Scientist: The target is the bacterial small ribosomal subunit protein bS20: MPNTKSAKKRARQAEKRRIRNRSIRSYTKTMVKKVIKGVDEGIPREELEARIRDAVKAIDKAVSKGVYHRNEGARRKSRLMAYVNKHYKPGEEAA

The starting nanobody, numbered sequentially like the target, is: QVQLVESGGGLVQPGRSLRLSCAASGYTISGRTSAWYRQAPGKQRELVASIFSTGFTLYADSVKGRFTISRDNGKNTVYLQMNSLKPEDTAVYYCNVDFNEYWGQGTQVTVSS

Folding the sequences together gives this model.
Amino acid sequence: MPNTKSAKKRARQAEKRRIRNRSIRSYTKTMVKKVIKGVDEGIPREELEARIRDAVKAIDKAVSKGVYHRNEGARRKSRLMAYVNKHYKPGEEAA
Amino acid sequence: QVQLVESGGGLVQPGRSLRLSCAASGYTISGRTSAWYRQAPGKQRELVASIFSTGFTLYADSVKGRFTISRDNGKNTVYLQMNSLKPEDTAVYYCNVDFNEYWGQGTQVTVSS
């Protein structure tokens, strides 16, 4: 007869991983959205840099935890920086 | 007049090193984000490395561990040290300062046996 305790343990572990992965993915998307919103609003350079750092760290953590494949993490960072490079206009505070 | 002048490109064999320089004039790079992008024939321009005002660096995964971006504020110059070059690194390399504001004309890097 199959071992129902072993099957129940595997099911609980799989659900834990699913919940964790969804949370990591959601947090990562939130950090990326903060960068995009800051670009669209023209926030100061220092604040934008901090948001980019946070988003990159979130993407790298998601890759480290297996939520994103390595190639997906690289693609997301590349698209984020392409968006910033294309749309961000630094203010007149160059002085 | 803002100018970014890249130098250091060339033809090299796989496994060798090159150091790219981007000298800025008419604009102070201190306190600004600087970056290197590259574009191979038939491909989209892609980020290679960024160095932020605070010194935080970001690298494309394909170059991490092989390339190092750095900045010398006294010389108003950004560098890209490229070690262990591969044929896949062949591209025109562009210096970029202040996100999308200033771009150099590009320098060709060719890695071929």

The structures and effects discussed here are all model predictions, untested by experiment.

The first round is L58F, in the binder's CDR2. What happens?

Colleague: Predicted binding is essentially unchanged. Leucine already rests against the target's V56 and M81. Phenylalanine keeps those contacts and reaches K77, but the extra bulk brings no clear benefit, so the starting design remains the baseline.

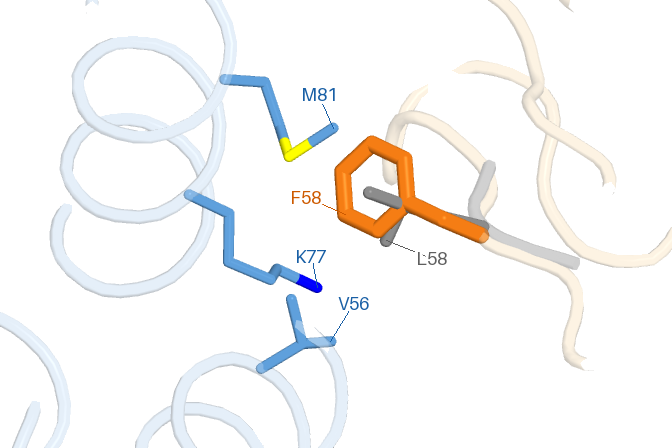
L58F beside target V56, K77 and M81, with the old side chain gray, the new one orange and target residues blue. The close-ups each come from a single predicted structure, whose polar contacts are dashed; the text follows the consensus of the predictions, so the two can differ.

Scientist: What about R32F and T54Y, in CDR1 and CDR2, with N100Q in CDR3?

Colleague: Predicted binding is greatly reduced, and no reliable pose emerges. In the baseline, R32 lies against the target's similarly charged R45, T54 grazes E49, and N100 hydrogen-bonds to the backbone of N85 and K86. A longer glutamine might misplace those bonds, but any of the mutations could be responsible.

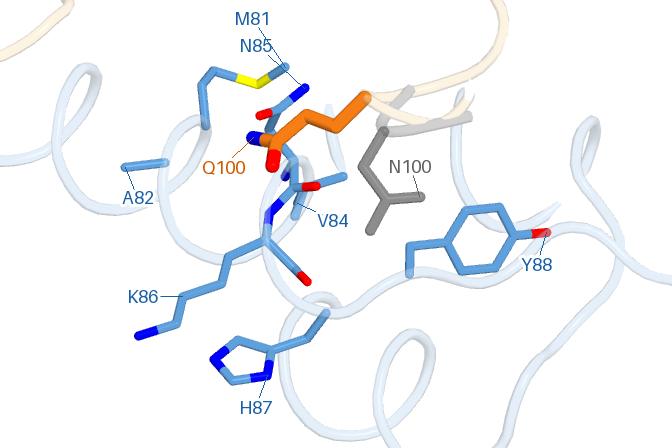
N100Q overlaid on the baseline pose, near target N85, K86 and Y88.

Scientist: Next come T33R, F56D and N96L, one in each CDR.

Colleague: They sharply reduce predicted binding, leaving the docking uncertain. T33 had a hydrogen bond to the target's E49, F56 lay against R53, and N96 only brushed N85. Aspartate might seem a natural partner for arginine, but it gives up the ring's broad packing surface. Its share of the loss is unknown.

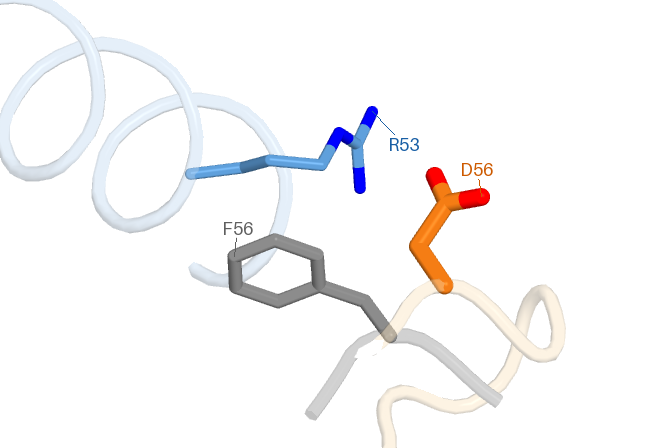
F56D beside target R53.

Scientist: And F52A alone, in CDR2?

Colleague: Predicted binding is reduced. The phenylalanine covers the target's E49 and I52, and alanine is probably too small to do the same. The model cannot place this variant with confidence.

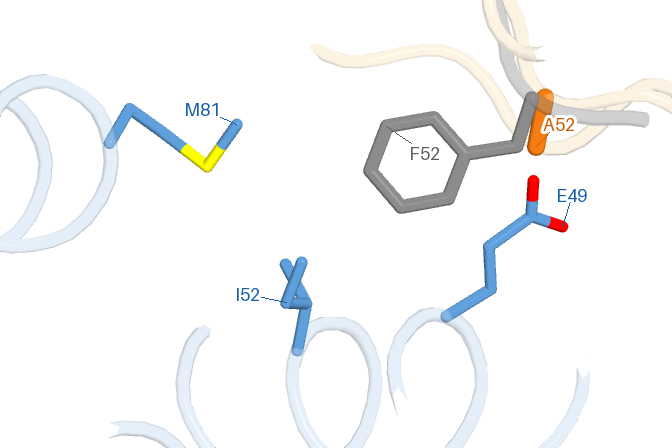
F52A overlaid on the baseline pose, near target E49, I52 and M81.

Scientist: How does N96D, in CDR3, fare?

Colleague: There is a large drop in predicted binding, with no dependable pose. N96 hardly meets the target's N85, so its contacts don't explain this. Aspartate is similar in size, which suggests that the added charge or the lost hydrogen-bond donor is the problem.

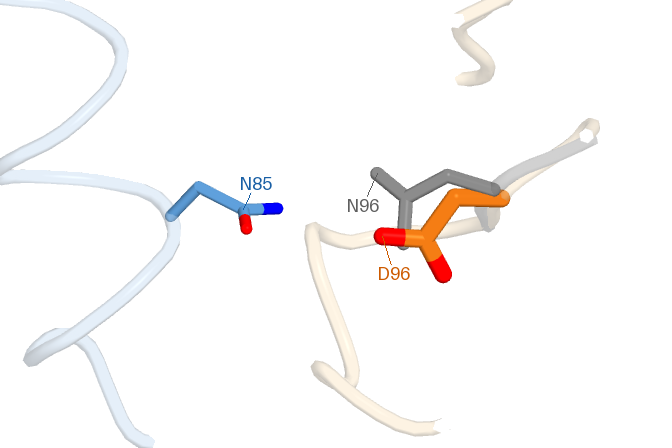
N96D overlaid on the baseline pose, beside target N85.

Scientist: Back at binder position 52, what does F52G do?

Colleague: Predicted binding stays about level, and the baseline stands. The nanobody docks differently, however, with glycine just skimming the target's N85 where the ring had covered E49 and I52. So alanine's loss cannot be a simple rule about size. The ring may support the original pose, while the glycine variant finds an alternative.

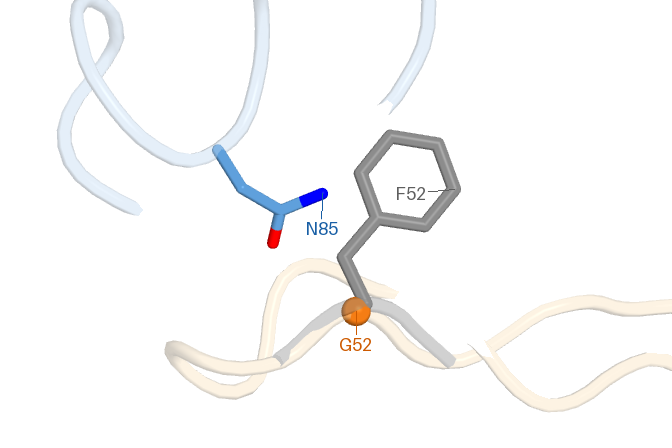
F52G near target N85, with the old binder overlaid on the new pose.

Scientist: The next round is D98Y, in CDR3.

Colleague: That reduces predicted binding. Aspartate forms a salt bridge with the target's R45, whereas tyrosine finds no stable partner. The pose shifts, taking binder R32 off R45 and L47 off M81. New contacts, including binder S50 with N85 and F52 with M81, apparently fail to compensate for the lost charge pair.

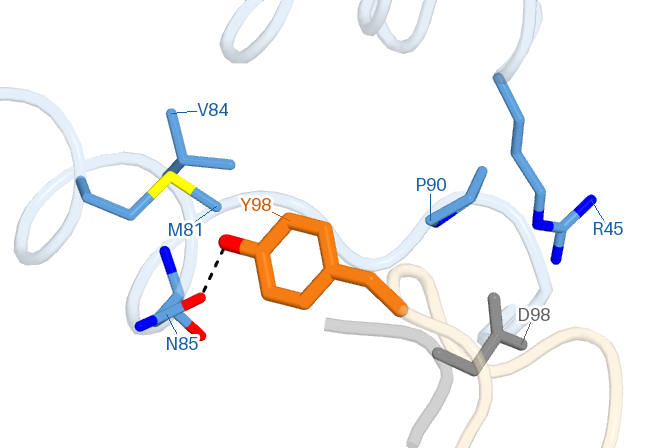
D98Y with target R45, M81, V84, N85 and P90.

Scientist: What about E101W, in the same loop?

Colleague: Predicted binding is improved, and this becomes the baseline. Glutamate simply leaned on the target's P90. Tryptophan packs against both P90 and E92 and hydrogen-bonds to the backbone of P90. Aromatic rings sit well against proline, and removing a negative charge near this acidic stretch may also help.

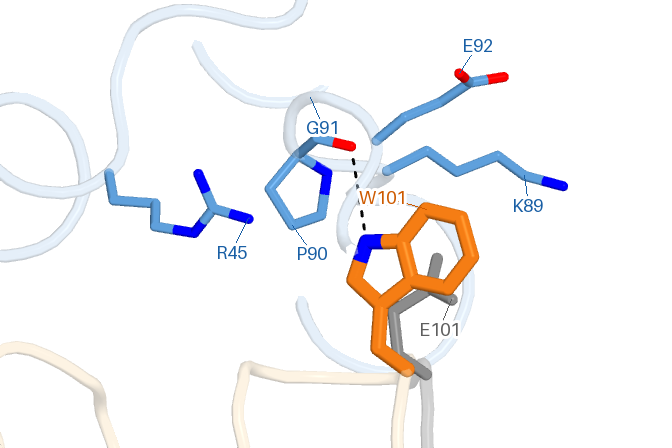
E101W with target R45 and the K89 to E92 segment.

Scientist: With that carried forward, what does T54Q do in CDR2?

Colleague: It leaves predicted binding much the same and isn't kept. Threonine grazes the target's E49, and the longer glutamine brushes R53 too, but neither makes a firm interaction.

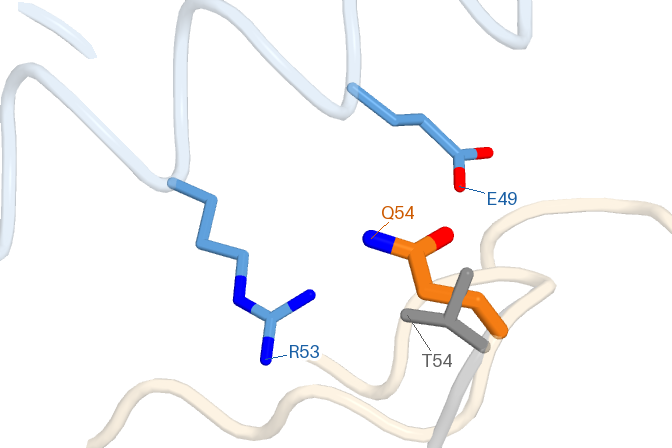
T54Q beside target E49 and R53.

Scientist: Now take R32F, F56I and N100S, spread across the CDRs.

Colleague: Predicted binding falls steeply, and no convincing pose remains. In this baseline R32 has a salt bridge to the target's E93, F56 covers R53 and V56, and N100 bonds to the backbone of N85 and Y88. The mutations remove a charge, a ring and an amide together, so their effects can't be separated.

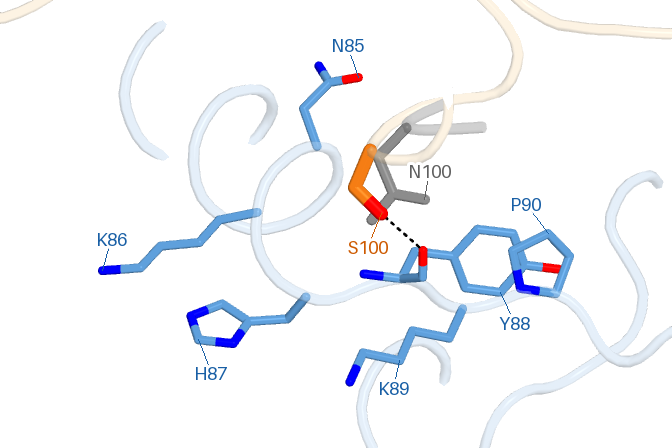
N100S beside the target stretch from N85 to P90.

Scientist: And S50D and S53N in CDR2, together with W101Y?

Colleague: Predicted binding is much reduced, with the placement unresolved. S50 had no lasting target contact, but S53 gripped the target's E49 through both backbone and side chain. Asparagine could upset that geometry, tyrosine may not match tryptophan's fit on P90, and aspartate adds a charge with no evident partner. All are only possibilities.

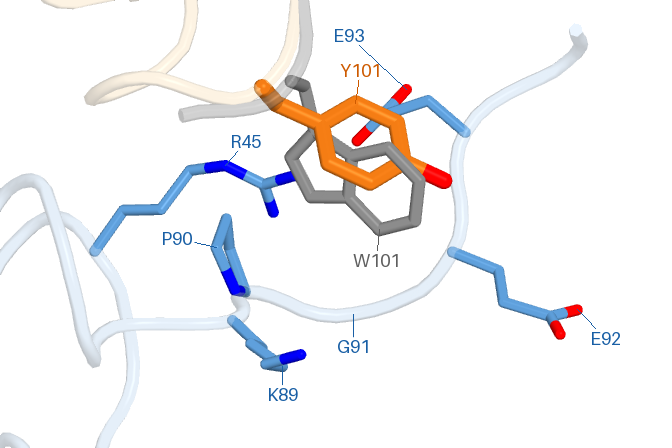
W101Y overlaid on the baseline pose, near target P90, E92 and E93.

Scientist: What follows from D98S, F99T and Y102K, all in CDR3?

Colleague: A large reduction in predicted binding, without a trustworthy pose. Serine cannot keep D98's salt bridge to the target's R45. Threonine offers much less surface than F99, which nestles against L48, V84 and Y88. Y102 only skirts E93 and A94, so the first two mutations are likelier causes, though neither is isolated.

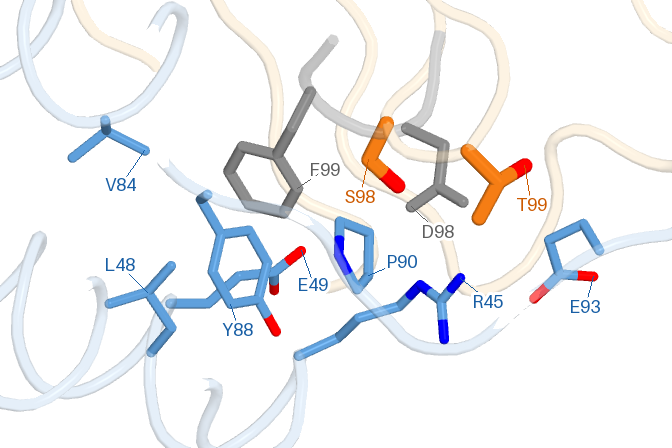
F99T and D98S overlaid on the baseline pose, near target R45, L48, V84 and Y88.

Scientist: Then comes T33K in CDR1, with S53G and F56M in CDR2.

Colleague: Predicted binding is heavily reduced, and the nanobody adopts another pose. Where T33 bonded to the target's E49, lysine does so through its backbone and also bonds to N85. Glycine loses serine's hydrogen bonds to E49, and methionine lies on K77 instead of R53 and V56. Losing CDR2's usual hold may contribute.

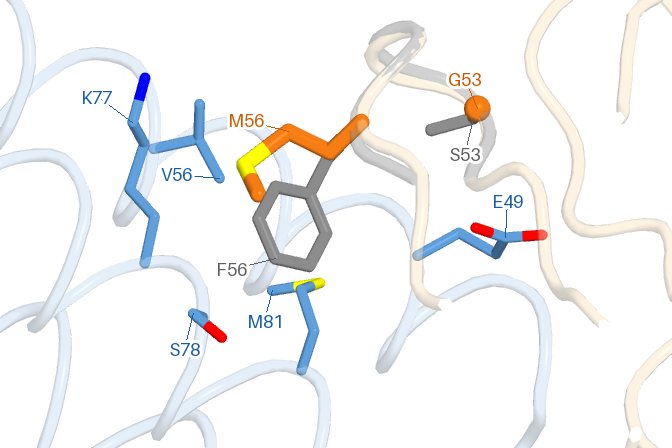
F56M and S53G near target E49, V56, K77 and M81, with the old binder overlaid on the new pose.

Scientist: How about F99W by itself, in CDR3?

Colleague: This improves predicted binding and gives a new baseline. Tryptophan keeps phenylalanine's packing with the target's V84 and Y88, and its backbone bond to N85. It leaves L48 but reaches I52, M81 and P90. The larger ring probably fills this hydrophobic patch better, even though binder N100 loses a bond to the N85 backbone.

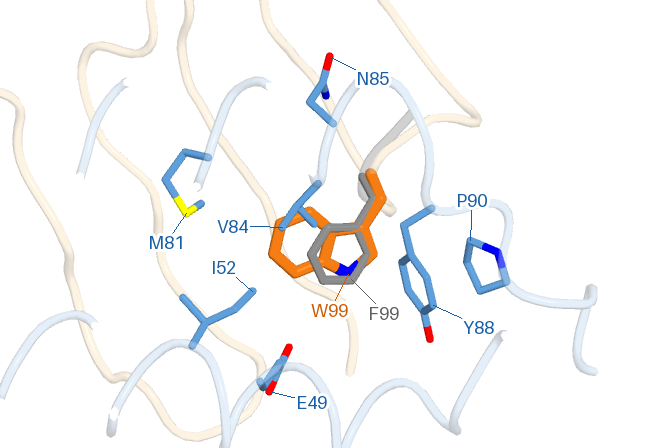
F99W among target I52, M81, V84, N85, Y88 and P90.

Scientist: The next round combines R32K and T33A in CDR1 with F56W in CDR2.

Colleague: Predicted binding improves, so all three enter the baseline. Lysine still lies against the target's R45, without arginine's close approach of like charges or its salt bridge to E93. Alanine gives up the hydrogen bond to E49. Tryptophan covers V56 as well as R53, where phenylalanine in the preceding baseline met only R53, and binder F52 gains M81. Better packing and less repulsion may outweigh the lost polar bonds, but no single mutation can take the credit.

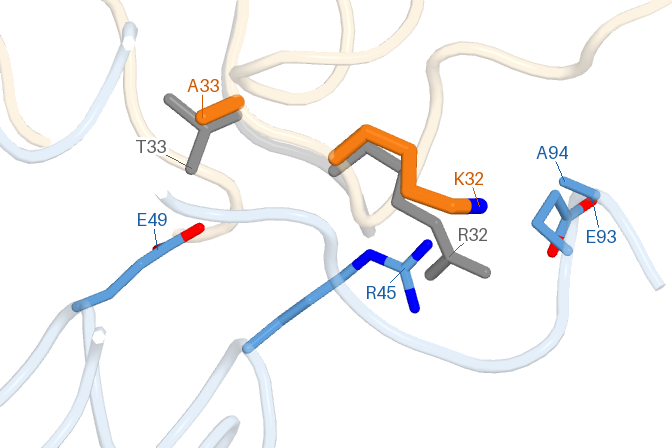
R32K and T33A near target R45, E49 and E93.

Scientist: What does Y27T do, in CDR1?

Colleague: Predicted binding shows no real change, and tyrosine stays. Its packing against the target's E93 gives way to a hydrogen bond from threonine, while binder K32 comes off R45. The exchange seems roughly even.

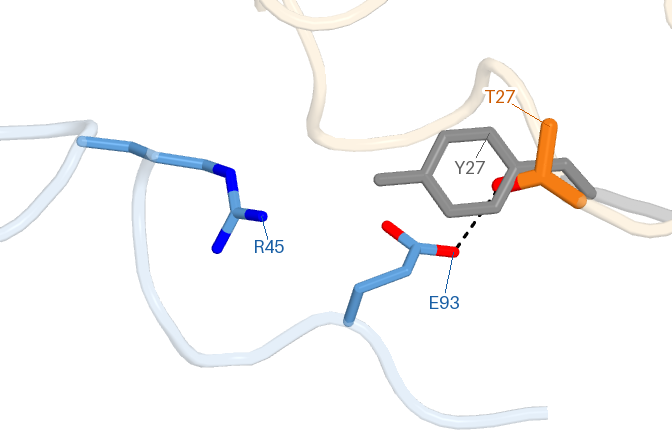
Y27T beside target R45 and E93.

Scientist: And F52M and L58V in CDR2, with N100E?

Colleague: Together they reduce predicted binding. Methionine keeps the target's E49 but loses I52 and M81, and valine keeps V56 but also loses M81. Glutamate still rests on K89, but a backbone bond to N85 replaces asparagine's bonds to the backbone of N85, K86 and Y88. Binder W56 picks up I52. Thinner packing and the missing amide are both plausible causes.

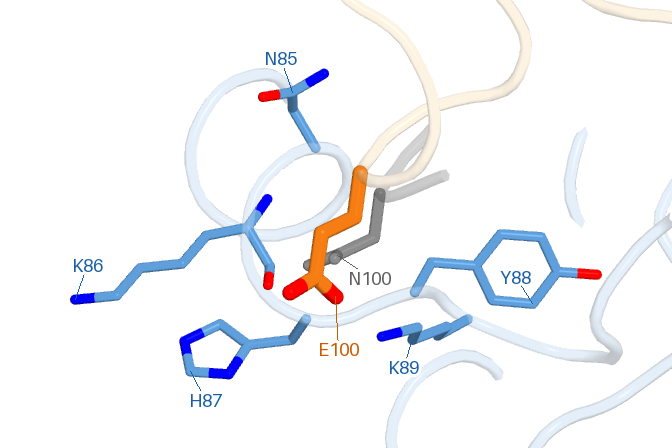
N100E beside the target stretch from N85 to K89.

Scientist: What about Y27W in CDR1, with T54Y and W56I in CDR2?

Colleague: Predicted binding is strongly reduced, and the model settles on no clear pose. Y27 lay against the target's E93, T54 grazed E49, and W56 covered R53 and V56. Isoleucine may offer too little surface, or the added bulk elsewhere may not fit. Tyrosine at 54 and isoleucine at 56 each appear in earlier large losses, but never alone.

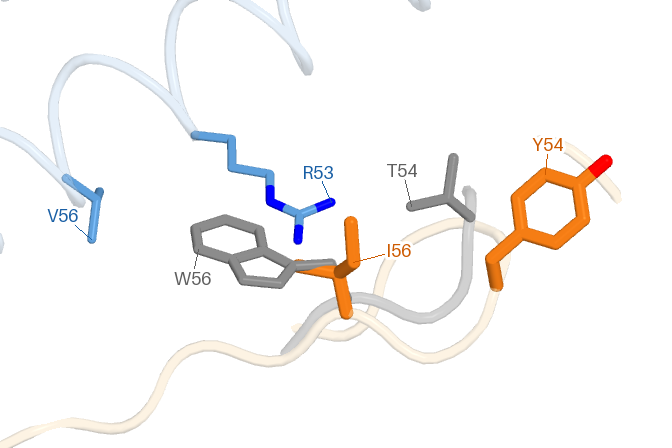
W56I and T54Y overlaid on the baseline pose, near target R53 and V56.

Scientist: Which design is best overall?

Colleague: The one carrying R32K, T33A, F56W, F99W and E101W. Its predicted binding is greatly improved over the start, and its interface is modelled with confidence. Its sequence is: QVQLVESGGGLVQPGRSLRLSCAASGYTISGKASAWYRQAPGKQRELVASIFSTGWTLYADSVKGRFTISRDNGKNTVYLQMNSLKPEDTAVYYCNVDWNWYWGQGTQVTVSS

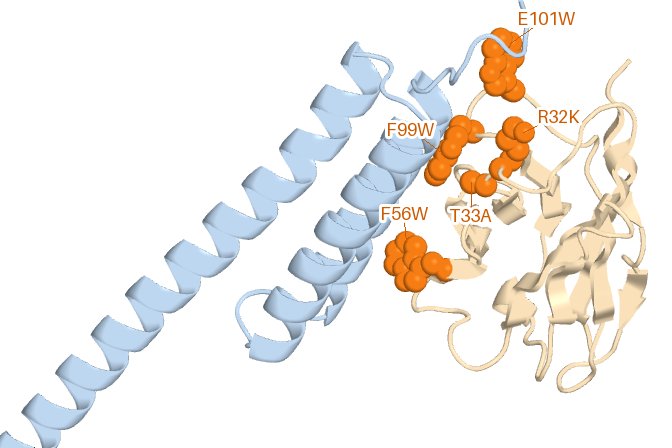
The final complex, with the target pale blue, the binder pale orange and the side chains that differ from the start as orange spheres.

Scientist: So what does this target want from a binder?

Colleague: The predictions favor large aromatic side chains over its hydrophobic patches. The clearest cases are binder W99, against the target's I52, M81, V84, Y88 and P90, and W101, against P90, since each improves predicted binding alone. In CDR2, F52 covers I52 and M81, and W56 covers R53 and V56, though W56's benefit is seen only in combination. Leucine or phenylalanine serves at 58.

They also favor keeping particular polar partners: an acid at binder 98 for the target's R45, and asparagine at 96 beside N85. The serine at 53, bonded to E49, and the asparagine at 100, bonded to the backbone around N85, look worth keeping on less direct evidence. In the framework, Y37 and W103 rest on N85, L47 meets M81 and D61 pairs with K77, though no round varies them.

Binder positions 27 and 54 tolerate threonine and glutamine respectively. The predictions argue against aspartate at 96, tyrosine at 98 and alanine at 52, and more tentatively against replacing the rings at 56 and 99 with smaller side chains.